Engineer: The site on MlaD, a bacterial lipid transport protein, mixes strands with loops rich in charged side chains. How does a nanobody fit a surface where acids and bases lie so close together?

Target: NTYRLTAEFDNIGSLKVRSPVKVGGVVVGRVEAIALNPKNLLPTVTLAIDSQFNQFPENSSLQILTSGLIGEQYLSLVPGFVFEDEAMLKEGDRIEDTKSALVLEDL

Starting nanobody: QVQLVESGGALVQPGGSLRLSCAASGFDIDDANLRWYRQAPGKEREWVAGMADYFIPPSYEDSVKGRFTISRDDARNTVYLQMNSLKPEDTAVYYCNVRSGGRYWGQGTQVTVSS

Analyst: It has to match both shape and charge, since burying a polar group without a partner is costly. Nothing here is measured in a lab; structures and effects alike are computed predictions. Numbering runs sequentially along each chain, without an antibody scheme. Each round mutates the nanobody and compares it with the reference, the best design so far.

Engineer: Does D53E, in CDR2, make the starting design a weaker binder?

Analyst: Yes, it is predicted to be weaker. Binder Asp53 hydrogen-bonds to Thr6 on a target strand, while the Glu variant has no reliable pose. The extra methylene may carry the carboxylate past its partner.

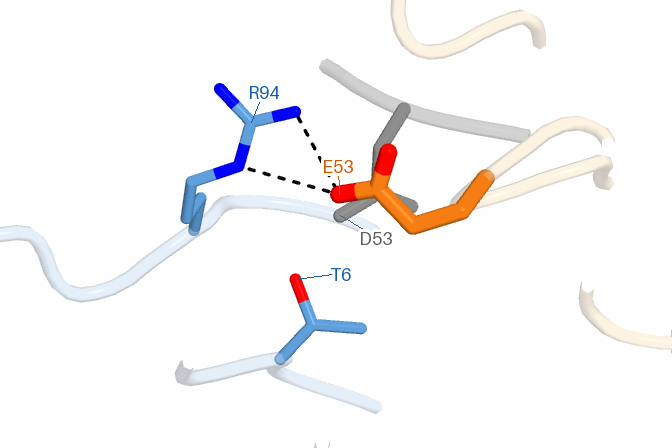
D53E near target Thr6 and Arg94, with the old side chain gray, the new one orange and target residues blue. In every panel, a dashed line is a polar contact in that particular model; the description keeps to bonds found in a majority of the models.

Engineer: How would you classify the effect of R35Y, in CDR1, on binding?

Analyst: Greatly decreased, by prediction. Binder Arg35 forms salt bridges with target Glu58 and Asp93, hydrogen-bonds to the Met88 backbone and rests against Lys90. With Tyr, no convincing complex emerges, probably because a neutral ring cannot satisfy that acidic cluster.

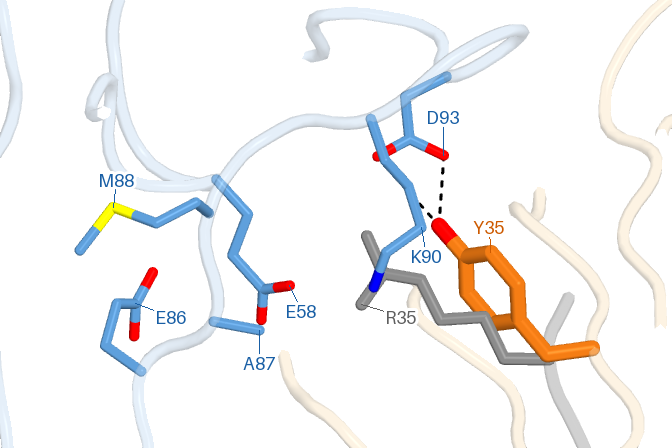
R35Y with target Glu58, Met88, Lys90 and Asp93.

Engineer: Is N33D, also in CDR1, likely to reinforce the interaction?

Analyst: No, likely to undermine it badly. Binder Asn33 lies against target Asp93 and Arg94 and hydrogen-bonds to the latter's backbone. The variant's placement is uncertain, but Asp gives up the amide donor and would plausibly put a negative charge beside Asp93.

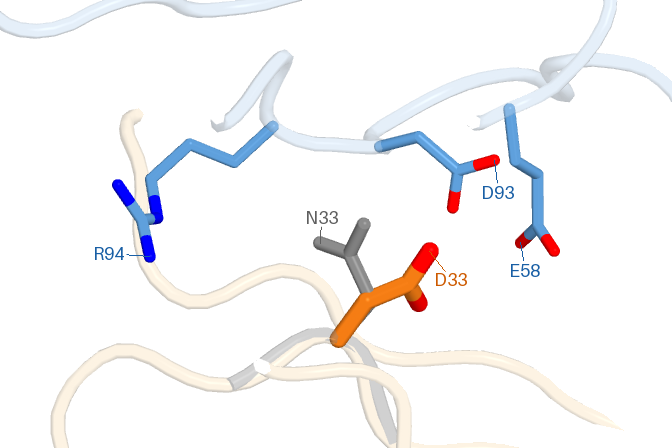
N33D laid onto the earlier design's pose, with target Glu58, Asp93 and Arg94.

Engineer: How does S100A, in CDR3, fare against the reference?

Analyst: About equally in the prediction, so Ser stays. Either side chain only grazes target Glu96, which suggests the hydroxyl contributes little.

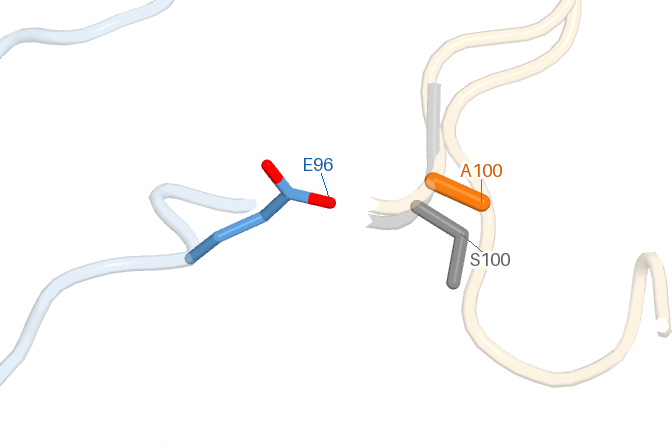
S100A beside target Glu96.

Engineer: True or false: D53T changes binding very little.

Analyst: False; predicted binding deteriorates. The hydrogen bond to target Thr6 gives way to a faint touch. Binder Tyr54 gains packing on target Pro38, but binder Ile56 loses target Leu5. With both Glu and Thr falling short, the position seems to need Asp's particular reach and geometry.

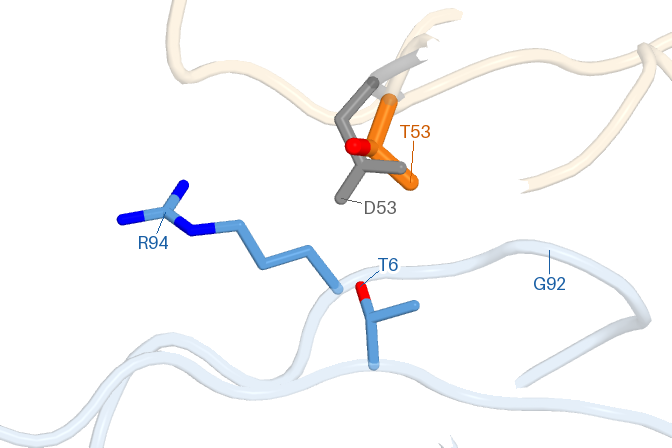
D53T with target Thr6, Gly92 and Arg94.

Engineer: Does D31S/A52G, spanning CDR1 and CDR2, weaken binding?

Analyst: No, the prediction is stronger binding, and this becomes the reference. Binder Ser31 keeps the backbone hydrogen bond that Asp made to target Arg94. Binder Ala52 sat against target Asp93, whereas Gly just brushes Gly92, and binder Tyr54 gains contact with target Pro38. Less bulk or less negative charge might help, but neither mutation can be credited alone.

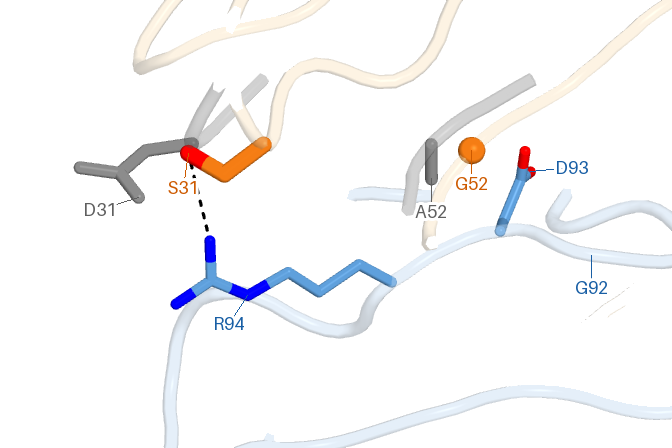
D31S/A52G with target Gly92, Asp93 and Arg94.

Engineer: Does R99L, in CDR3, increase binding, decrease it or leave it unchanged?

Analyst: It is predicted to be about unchanged, so Arg stays. Binder Arg99 packs against target Glu58 and forms salt bridges with Glu58, Glu86 and Glu96; Leu retains only the packing. Binder Arg35 loses its bridge to Glu58, but it and binder Tyr37 gain hydrogen bonds to the Glu86 backbone, with Tyr37 also packing there. Those gains may offset the losses.

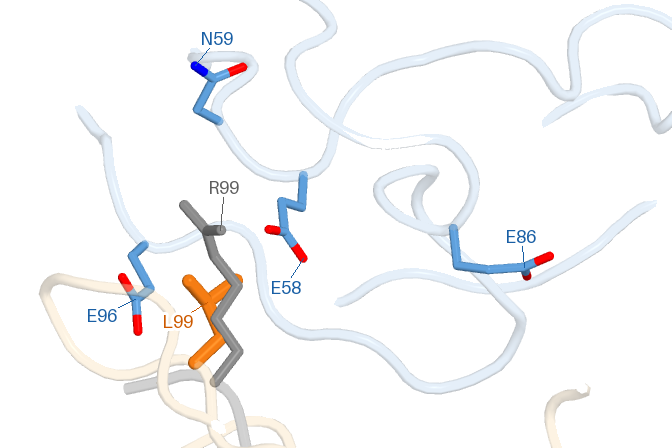
R99L with target Glu58, Asn59, Glu86 and Glu96.

Engineer: Would R99S be expected to reinforce the interaction?

Analyst: No, to undermine it severely, and no dependable pose is found. Ser, like Leu, lacks Arg's charge, but it is also much shorter. I infer that bulk against target Glu58 matters more here than the salt bridges.

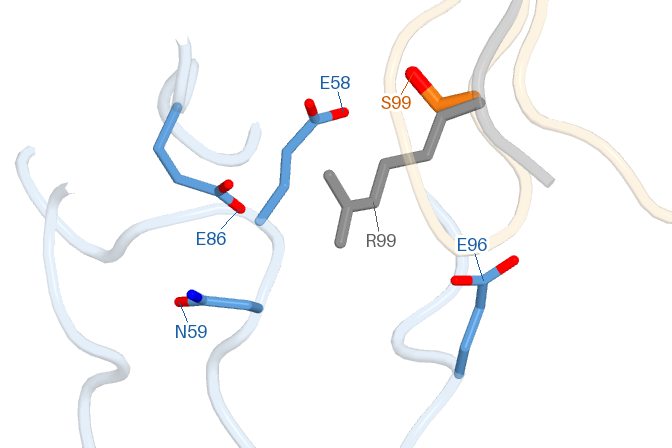
R99S laid onto the earlier design's pose, with target Glu58, Asn59, Glu86 and Glu96.

Engineer: How does R103N, further along CDR3, fare?

Analyst: Worse, as modelled. Binder Arg103 trades its salt bridge with target Glu58 for a hydrogen bond from Asn to the target's Asp85 backbone. Binder Arg35 gains packing on Glu58, but these neutral contacts apparently cannot replace a long cation among acidic loops.

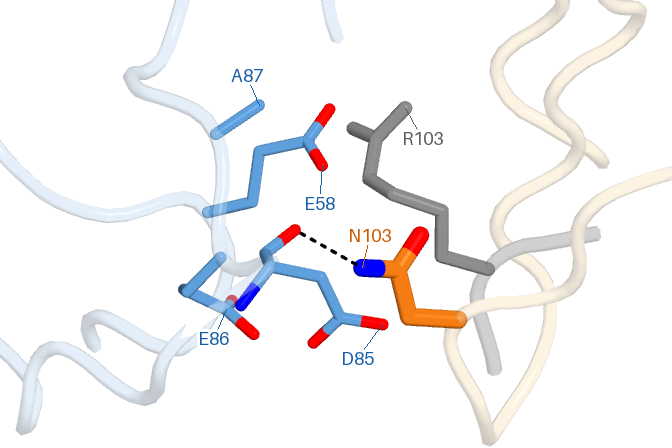
R103N with target Glu58, Asp85 and Glu86.

Engineer: True or false: G52Y makes little difference.

Analyst: False; computed binding deteriorates sharply. Binder Gly52 only skims target Gly92, and the Tyr variant finds no credible docking arrangement. The slight contact probably reflects close approach of the backbones, with no room for a ring.

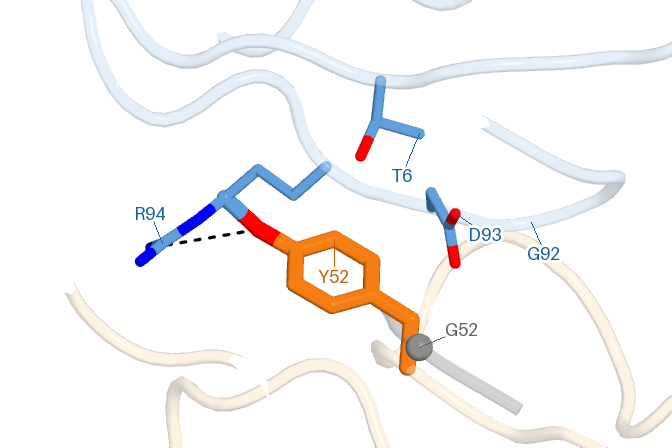
G52Y with target Thr6, Gly92, Asp93 and Arg94.

Engineer: Does F55L, in CDR2, give a weaker binder?

Analyst: No, a stronger one by prediction, and it is carried forward. Binder Phe55 lay against target Ala35 and Thr44, while Leu keeps only Thr44. However, binder Asp53 gains a backbone-to-backbone hydrogen bond with target Gly92, and binder Ile56 gains packing on target Glu91. The smaller hydrophobe may let the loop seat better.

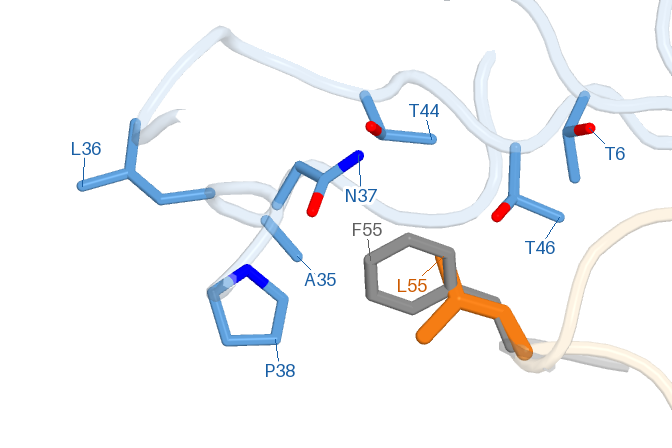
F55L with target Ala35, Asn37 and Thr44.

Engineer: How would you classify the effect of G52K?

Analyst: A large predicted decrease. Where binder Gly52 brushed target Gly92, Lys leaves no trustworthy pose. A cation might seem suited to the nearby target Asp93, but as with Tyr, size appears to be the obstacle.

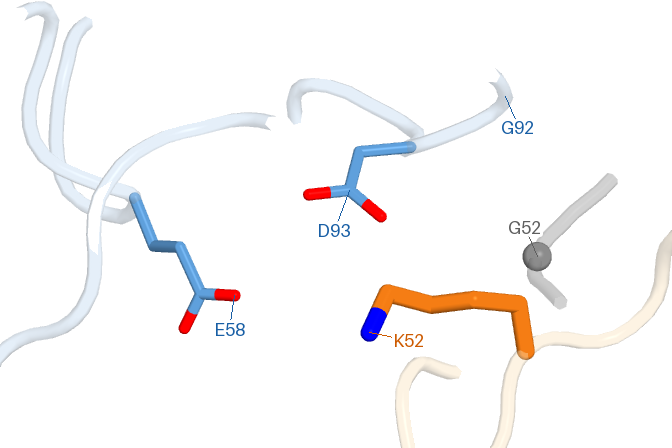
G52K with target Glu58, Gly92 and Asp93.

Engineer: Is N33R likely to reinforce binding?

Analyst: No, likely to undermine it heavily. Arg still lies against target Asp93 but loses Asn's packing and hydrogen bond with Arg94. Binder Tyr54 picks up target Asn37, yet binder Ile56 leaves target Leu5, binder Arg99 loses its bridge to target Glu86, and binder Gly101 loses its backbone hydrogen bond to target Glu96. Since Asp also does poorly, a compact, neutral amide seems to suit this spot.

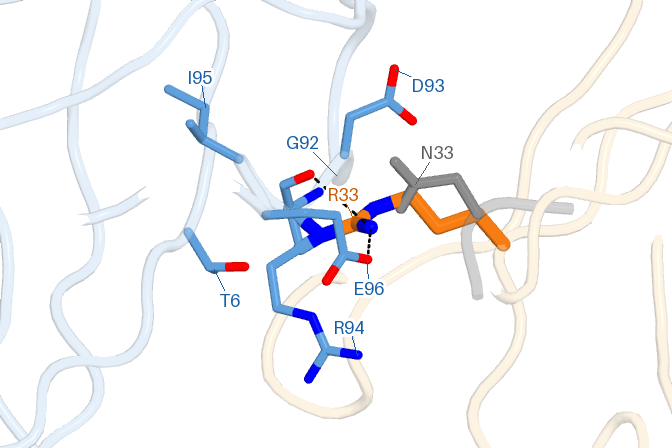
N33R with target Asp93, Arg94 and Glu96.

Engineer: How does D53Q/R99H compare with the reference?

Analyst: It fares worse in the prediction. Binder Asp53's hydrogen bonds to target Thr6 and Gly92 disappear, and Gln merely grazes Glu8, Asn37, Gly92 and Arg94. Binder His99 keeps the packing on target Glu58 without the salt bridge to Glu86, and binder Arg103 stops packing on target Asp85. The loss fits the earlier results at position 53, but the two mutations cannot be separated.

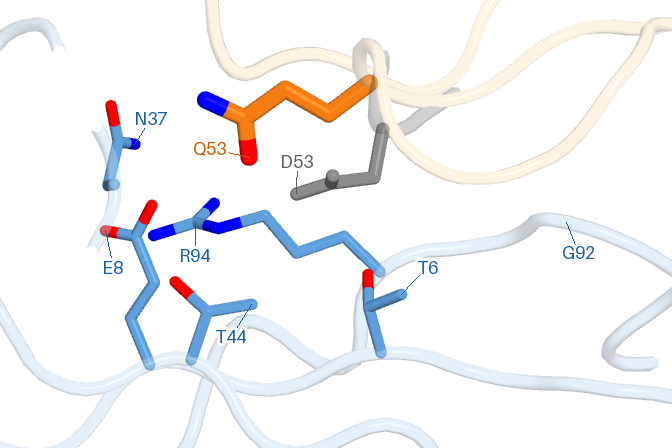
D53Q with target Thr6, Glu8, Asn37, Gly92 and Arg94.

Engineer: True or false: N33R/I56F changes binding very little.

Analyst: False; predicted binding falls steeply, and the pose is unresolved. Binder Asn33 had held target Asp93 and Arg94, while Ile56, in CDR2, nestled against target Arg4, Leu5, Thr6, Glu91 and Gly92. Phe might crowd that patch, but N33R is very damaging alone, so Phe's own effect is unknown.

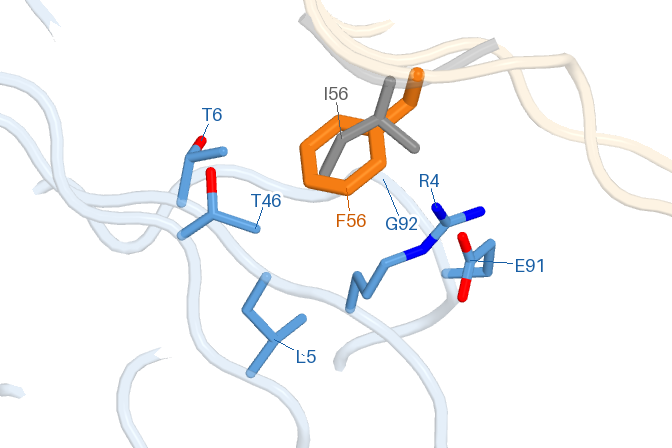
I56F with target Arg4, Leu5, Thr6, Glu91 and Gly92.

Engineer: Does S100K weaken the binder?

Analyst: No, it is predicted to strengthen it, and this becomes the reference. Like Ser, binder Lys100 makes only glancing contact with target Glu96, and the one gain is binder Ser31 packing on target Arg94. The contacts do not really explain the result. Longer-range attraction to the acidic surface is possible, and would fit neutral Ala making no difference.

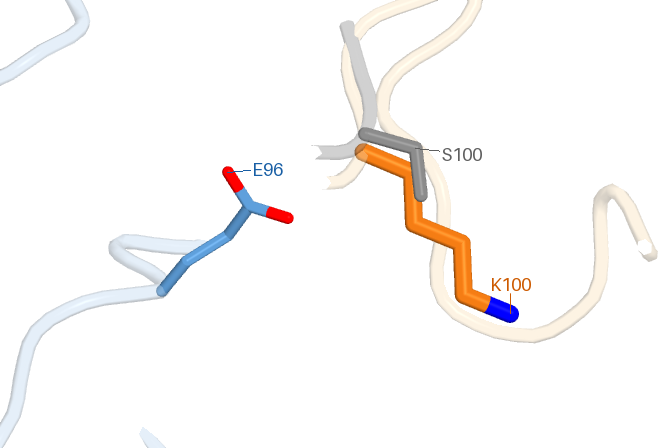
S100K beside target Glu96.

Engineer: Which design is best overall?

Analyst: The one carrying D31S/A52G/F55L/S100K. It is predicted to bind far better than the start, with a confidently modelled interface.

Final nanobody: QVQLVESGGALVQPGGSLRLSCAASGFDIDSANLRWYRQAPGKEREWVAGMGDYLIPPSYEDSVKGRFTISRDDARNTVYLQMNSLKPEDTAVYYCNVRKGGRYWGQGTQVTVSS

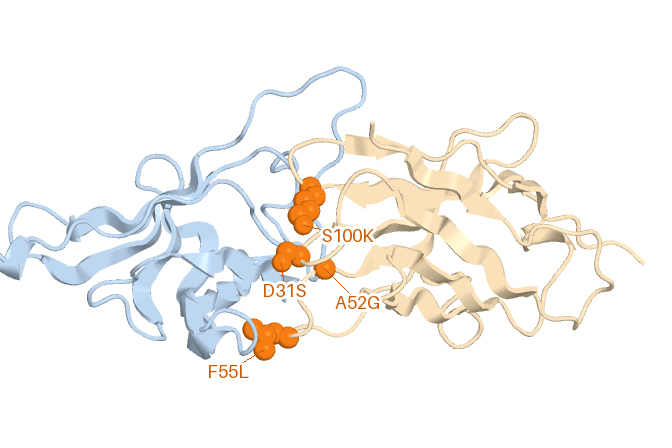
The final complex, with the target pale blue, the binder pale orange and side chains that differ from the start as orange spheres.

Engineer: So what does this target want from a binder?

Analyst: The predictions favor cations facing its acidic loops: binder Arg35 against target Glu58 and Asp93, Arg103 against Glu58 and Asp85, and Lys100 near Glu96. Binder position 99 seems to need bulk, with Arg or Leu serving.

They also favor short polar side chains in precise places: binder Asn33 at the target's Arg94 backbone and Asp53 at its Thr6. In CDR2, they prefer a tiny residue at 52 and Leu over Phe at 55, while Ile56 supplies broad packing. Binder Asp30 pairs with target Lys39 and Trp47 rests on target Lys90, though neither is tested.

The changes to avoid, by these predictions, are large side chains at 52, charge at 33, replacing Asp53, shrinking position 99 to Ser, and removing the positive charge at 35 or 103.